Biochemist: How does a binder grip a site where greasy leucines and aromatic rings lie among positively charged side chains that prefer water? The target is a twin-arginine translocation pathway signal protein from Burkholderiales.

Its sequence is: MTSKYALERSRRSFLKTSAASLALVAAGGWVASHFADQGAKALYPEARILGAQAQTLLARLADAILDGMLPTELQARQAEIVRVVATAEASLQALPPHIQKETQDLLVMLGVAPTRALLIGQWTGWAQASREQVNETLQALRTSSVGLRRAVYMGLRDLVASCYYASPTTWAQIGYPGPLLRGPGVEV

The starting minibinder, 64 residues long, is: SEEEEKRKFEEMERKFYEAVDELKAEVEAEADGDEDEEDIEEKREDKEAELLAKFIAEYAKEAQ

Structural biologist: It has to cover nonpolar surface without leaving buried charges unpaired. All the structures and binding effects we discuss are inferred by computation, not measured. Each trial makes substitutions in the best design so far, the incumbent, and is judged against it.

Biochemist: What happens with Glu45 to Ile, in the binder's second helix?

Structural biologist: It ranks higher and becomes the incumbent. The starting design cannot be placed reliably on the target, whereas this one settles with Ile45 against target Gly147 and Leu148. A carboxylate is costly to bury, so a branched hydrocarbon probably suits that nonpolar patch better.

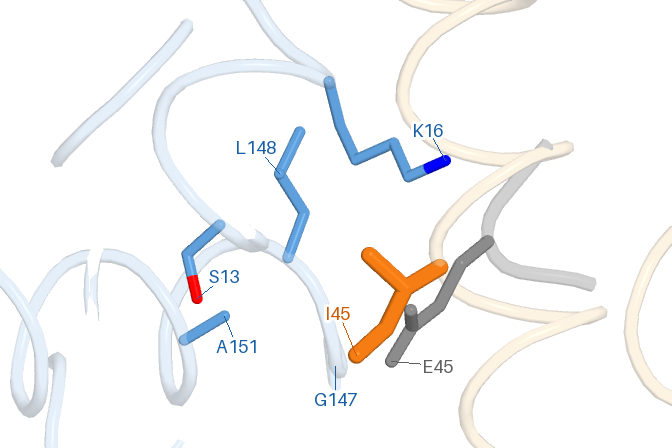
Binder Glu45 to Ile near target Ser13, Gly147 and Leu148, with the old side chain gray, the new one orange and target residues blue. Each close-up shows one of several predicted models, with close polar atoms joined by dashes; the text counts only contacts that most of the models share.

Biochemist: And Glu2 to Trp in the first helix, with Glu48 to Trp in the second?

Structural biologist: That pair ranks far lower, with no dependable binding arrangement. In the incumbent, Glu2 only grazes target Trp123, but Glu48 rests against target Val146 and hydrogen-bonds to the backbone of Gly147 and Leu148. A bulky indole cannot accept hydrogen bonds as a carboxylate does, so I suspect position 48, though this trial cannot separate the substitutions.

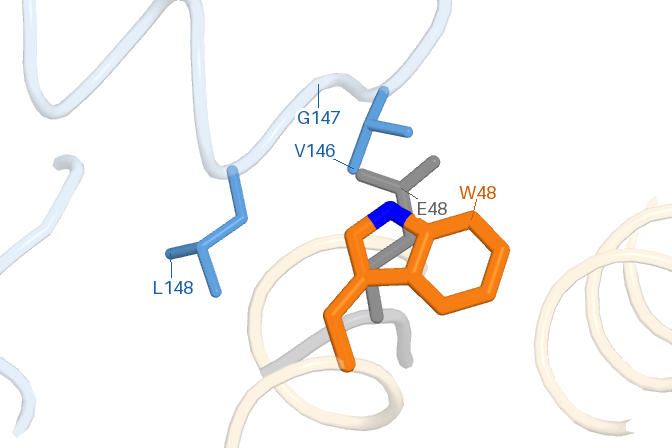
Binder Glu48 to Trp, with target Val146, Gly147 and Leu148.

Biochemist: What about Glu48 to Asp alone?

Structural biologist: It ranks lower, and the binder's placement again becomes uncertain. Aspartate keeps the charge but is a methylene shorter. Glutamate's reach seems necessary to meet the backbone of target Gly147 and Leu148 while lying along Val146.

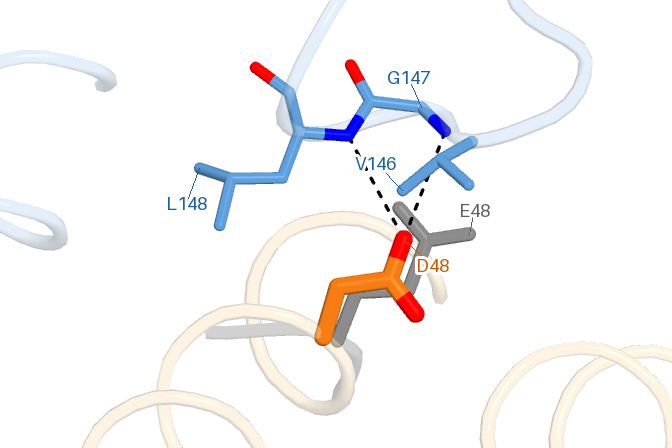
Binder Glu48 to Asp, with target Val146, Gly147 and Leu148.

Biochemist: How do Ala49 to Val and Ile56 to Met fare, both in the second helix?

Structural biologist: They rank about level with the incumbent, which stays. Val49 keeps alanine's contact with target Leu148 and adds Ala20. Met56 keeps isoleucine's contacts with target Leu24 and Thr115 and adds Val31 and Leu118. Binder Glu38 also meets target Arg9. Touching more of the target brings no evident gain here.

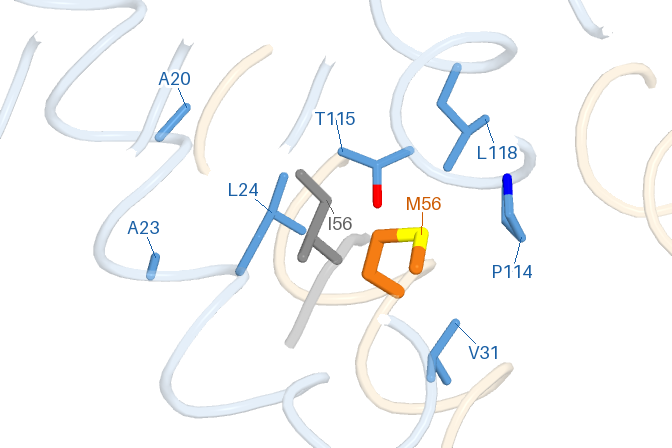
Binder Ile56 to Met among target Leu24, Val31, Thr115 and Leu118.

Biochemist: What does Phe9 to Ile do in the first helix?

Structural biologist: The design ranks far higher, and Ile9 is carried forward. Phenylalanine sits against target Pro114 and Trp123; isoleucine holds those and engages Leu118 too, while binder Val20 gains contact with target Val146. Both side chains are hydrophobic, so shape is the likely difference: the smaller, branched one may let the helix seat more closely.

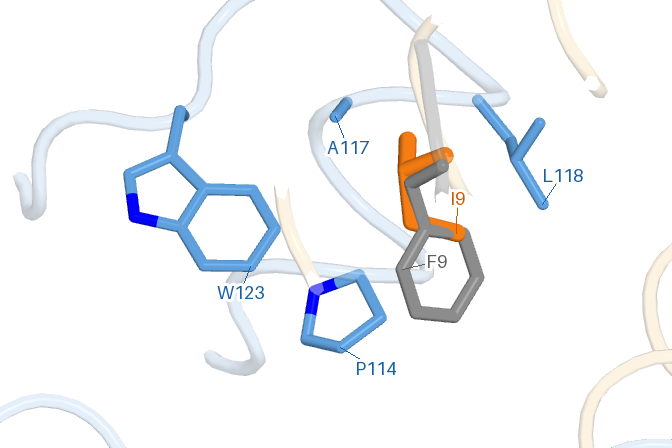
Binder Phe9 to Ile beside target Pro114, Ala117, Leu118 and Trp123.

Biochemist: And Glu5 to Ile with Glu42 to Tyr, one in each helix?

Structural biologist: The ranking hardly moves, so neither is kept. Either side chain at binder position 5 lies against target Phe35. Glu42 forms salt bridges with target Arg12 and Lys16, which tyrosine exchanges for contact with Arg9. Gains and losses may cancel.

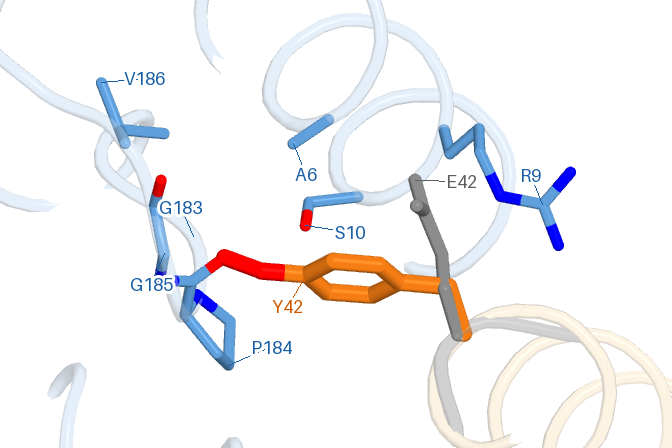
Binder Glu42 to Tyr near target Ala6, Arg9 and Ser10, with the old binder overlaid on the new pose.

Biochemist: What comes of Lys6 to Arg and Tyr17 to Leu, in the first helix?

Structural biologist: Together they rank higher, and both enter the incumbent. Arg6 leans on target Trp123, as lysine did. Tyr17 contacts target Val146 and Arg149, hydrogen-bonding to the latter, whereas leucine only brushes them. The contacts do not explain the improvement, and this trial alone cannot credit either substitution.

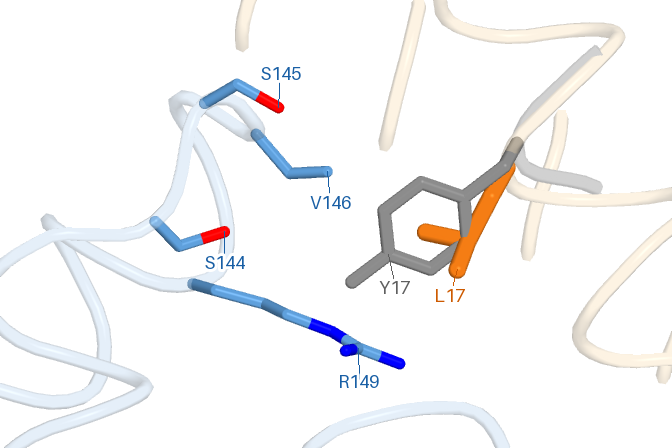
Binder Tyr17 to Leu near target Ser145, Val146 and Arg149.

Biochemist: How about Ala63 to Asn, at the end of the second helix?

Structural biologist: It ranks much the same and is not retained. Alanine skims target Trp30 and Val31, and asparagine makes fuller contact with Trp30. This position may be too peripheral for that to matter.

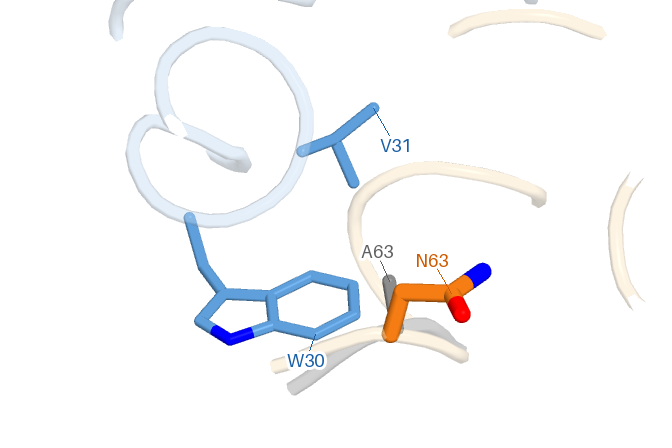
Binder Ala63 to Asn beside target Trp30 and Val31.

Biochemist: And shortening binder Glu42 to Asp?

Structural biologist: The rank is essentially unchanged, and Glu42 stays. In this incumbent, glutamate pairs with target Arg12; aspartate forms a salt bridge with target Lys16 instead. The basic patch apparently offers a partner to an acid of either length.

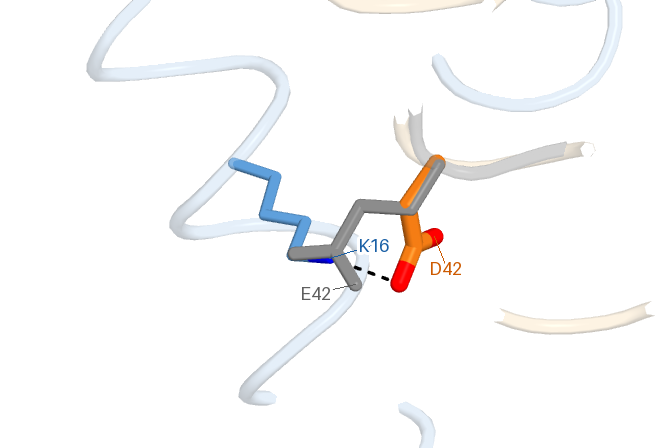
Binder Glu42 to Asp by target Lys16, with the old binder superimposed on the new pose.

Biochemist: What about lengthening Asp21 to Glu, in the first helix?

Structural biologist: That roughly ties with the incumbent, which remains. Aspartate has no consistent contact with the target, and glutamate only just reaches target Ser145. Either acid probably stays mostly in water.

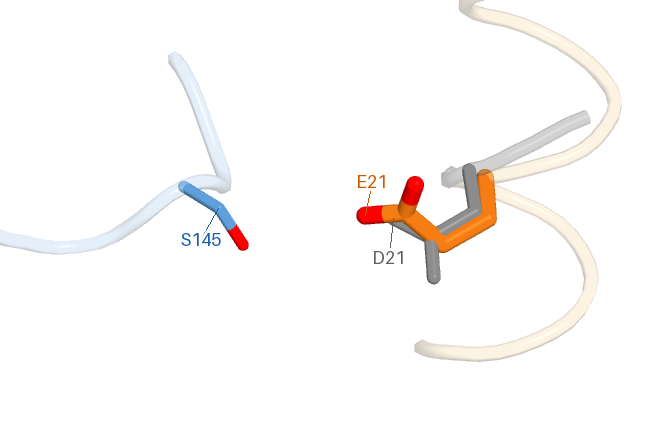
Binder Asp21 to Glu near target Ser145.

Biochemist: What follows from Leu52 to Ile with Ala63 to Lys, in the second helix?

Structural biologist: The design ranks far lower and is dropped. Leu52 nestles against target Leu118 and Leu119, while isoleucine meets Ser21 and Leu118. Binder position 63 remains marginal, grazing target Trp30 and His34 instead of Trp30 and Val31. The whole binder shifts: Glu2 loses its hydrogen bond to target Trp123, Ile9 leaves target Leu118, and Ile56 leaves target Thr115. Branching nearer the backbone at position 52 could upset the fit, but the lysine cannot be ruled out.

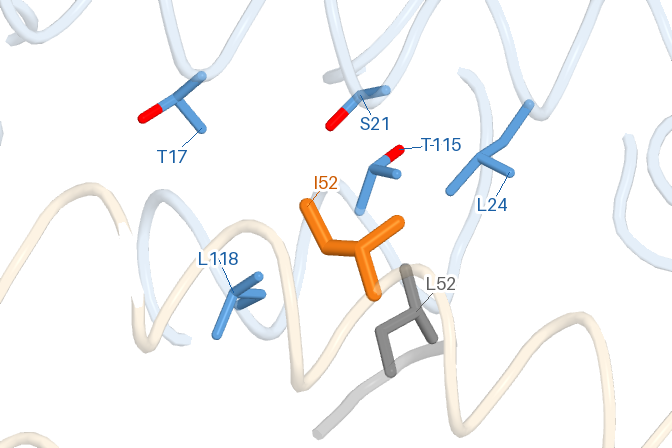
Binder Leu52 to Ile near target Ser21, Leu24 and Leu118, with the old binder overlaid on the new pose.

Biochemist: How does reversing a charge turn out, with binder Glu2 to Lys?

Structural biologist: It ranks about equal, leaving the incumbent in place. Glutamate lies against target Trp123 and hydrogen-bonds to it; lysine merely skirts target His34, Phe35 and Trp123. That bond looks dispensable, perhaps because water competes for it at the helix tip.

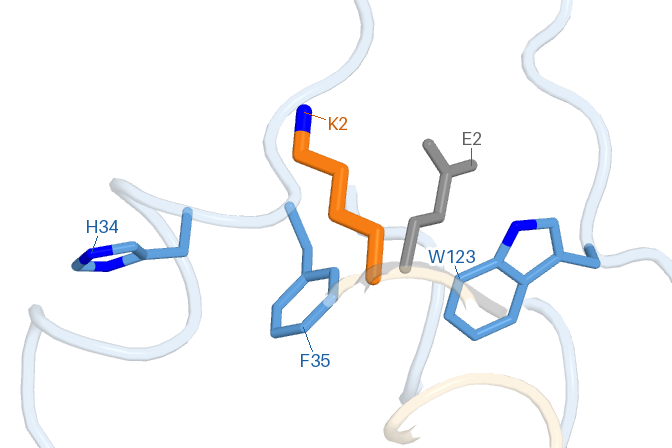
Binder Glu2 to Lys near target His34, Phe35 and Trp123.

Biochemist: And Met12 to Ile, in the first helix?

Structural biologist: There is no real change in rank, so Met12 stays. Isoleucine turns a glancing contact with target Leu118 into a firmer one. Binder Ile9 and Leu52 already cover that leucine, which may leave little to gain.

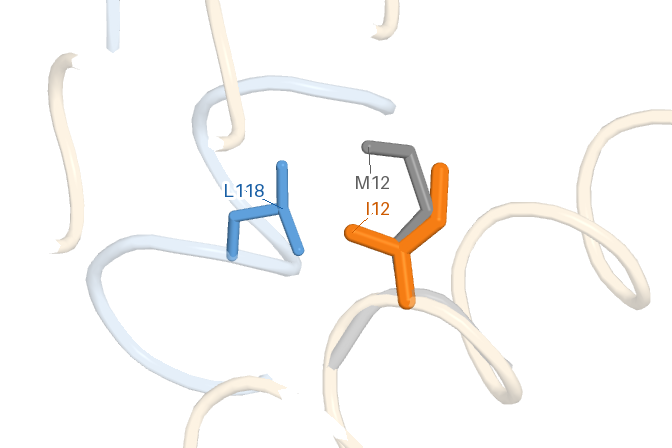
Binder Met12 to Ile beside target Leu118.

Biochemist: What about Glu5 to Ala in the first helix, plus Glu50 to Lys in the second?

Structural biologist: They come out about even, and neither is adopted. Ala5 preserves the contact with target Phe35. Lys50 gives up glutamate's salt bridge to target Lys16 and lightly touches Ala20. Binder Glu42 picks up that target lysine, which plausibly compensates.

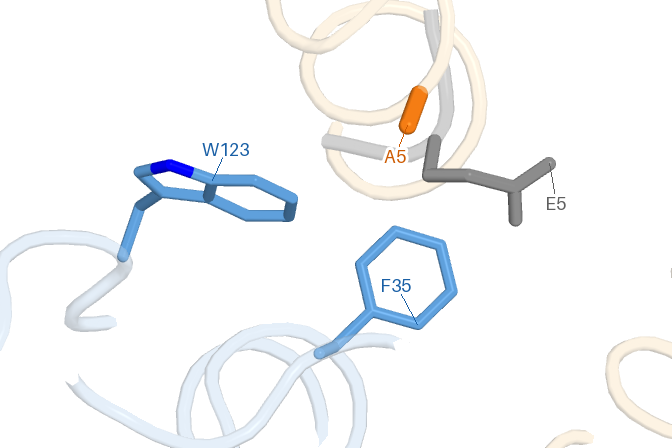
Binder Glu5 to Ala near target Phe35 and Trp123.

Biochemist: Where does binder Ala49 to Arg land?

Structural biologist: Roughly alongside the incumbent, which holds. Alanine now contacts target Lys16, whereas arginine lies against target Thr17 and hydrogen-bonds to the backbone of Phe14. Binder Ala53 and Ile56 gain contacts with target Ala19 and Ala23, respectively. The cost of confining a long cation near a basic patch might offset these additions.

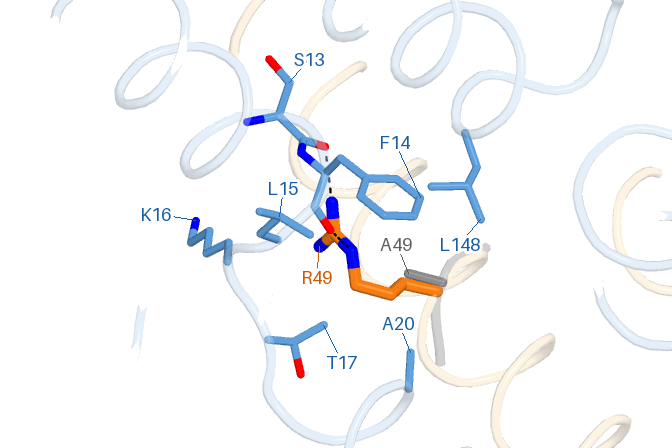
Binder Ala49 to Arg among target Phe14, Lys16 and Thr17.

Biochemist: What happens with binder Leu17 to Tyr, restoring the original residue?

Structural biologist: It ranks lower, so Leu17 stays. Tyrosine regains close contact with target Val146 and Arg149, including the hydrogen bond to the arginine, and binder Phe16 also meets Val146. Because binder Arg6 is present in both designs, this isolates a benefit from leucine despite its sparse contacts. Those contacts offer no reason, though accommodating the larger ring and its hydroxyl may carry a cost.

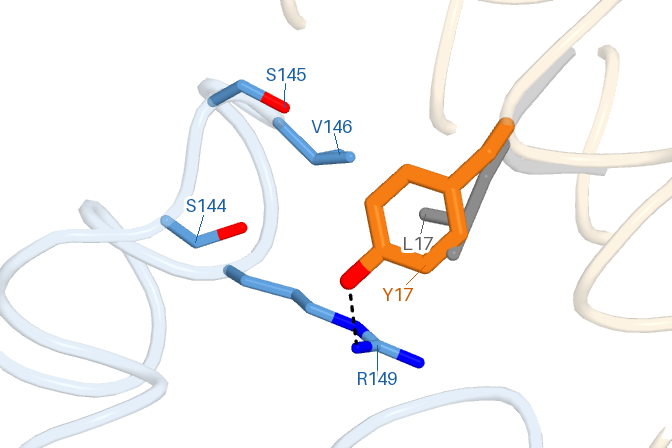
Binder Leu17 to Tyr near target Ser145, Val146 and Arg149.

Biochemist: And binder Glu50 to Ala?

Structural biologist: The ranking stays about where it was, and Glu50 is retained. The salt bridge to target Lys16 gives way to contact with Ala20, and the binder shifts. Its Glu42 pairs with target Lys16 and its Ala49 meets target Ala20, while its Glu2 loses the hydrogen bond to target Trp123 and its Glu5 leaves target Phe35. Once more, a neighboring acid appears able to stand in.

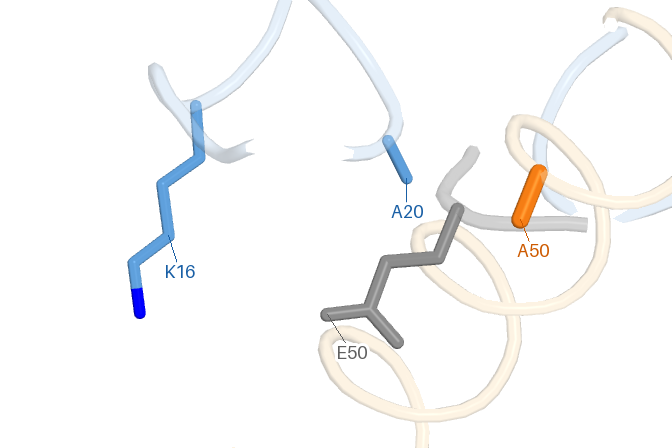
Binder Glu50 to Ala near target Lys16 and Ala20.

Biochemist: Which design is best overall?

Structural biologist: The one carrying Lys6 to Arg, Phe9 to Ile, Tyr17 to Leu and Glu45 to Ile. It ranks far higher than the start, and its interface is predicted with confidence.

Its sequence is: SEEEERRKIEEMERKFLEAVDELKAEVEAEADGDEDEEDIEEKRIDKEAELLAKFIAEYAKEAQ

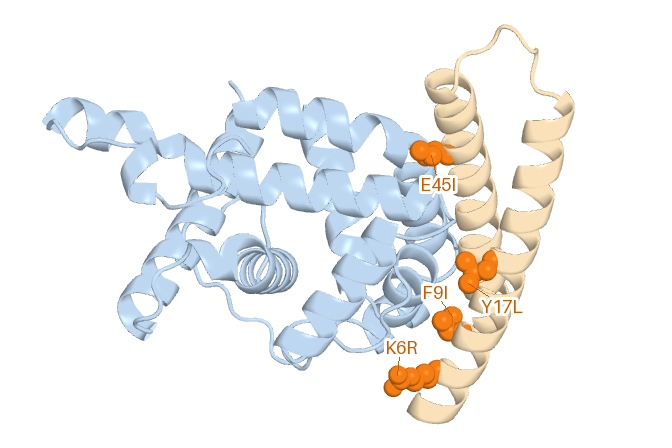
The whole final complex, with the target pale blue, the binder pale orange and side chains that differ from the start as orange spheres.

Biochemist: So what does this target want from a binder?

Structural biologist: The predictions favor branched hydrocarbons on its nonpolar patches: Ile45 against target Ser13, Gly147 and Leu148, and Ile9 against target Pro114, Leu118 and Trp123. They also favor Glu48, an acid long enough to reach the backbone of target Gly147 and Leu148, and leucine over tyrosine at binder position 17. Binder Leu52 and Ile56 extend the nonpolar face across target Leu118, Leu119 and Leu24. Binder Arg6 rests on target Trp123, though its own contribution is untested.

Around that core, binder Glu13, Glu41, Glu42 and Glu50 pair with target Arg149, Arg150, Arg12 and Lys16, respectively. Positions 42 and 50 tolerate the changes tried, while 13 and 41 are never varied.

In the binder, the predictions argue against glutamate at 45, a shorter acid at 48, and the original aromatic rings at 9 and 17. Trp48 and Ile52 are suspect too, although each appears only alongside another substitution. Added contact alone often leaves the rank unchanged, so predicted binding here seems to depend more on the shape and reach of a few side chains.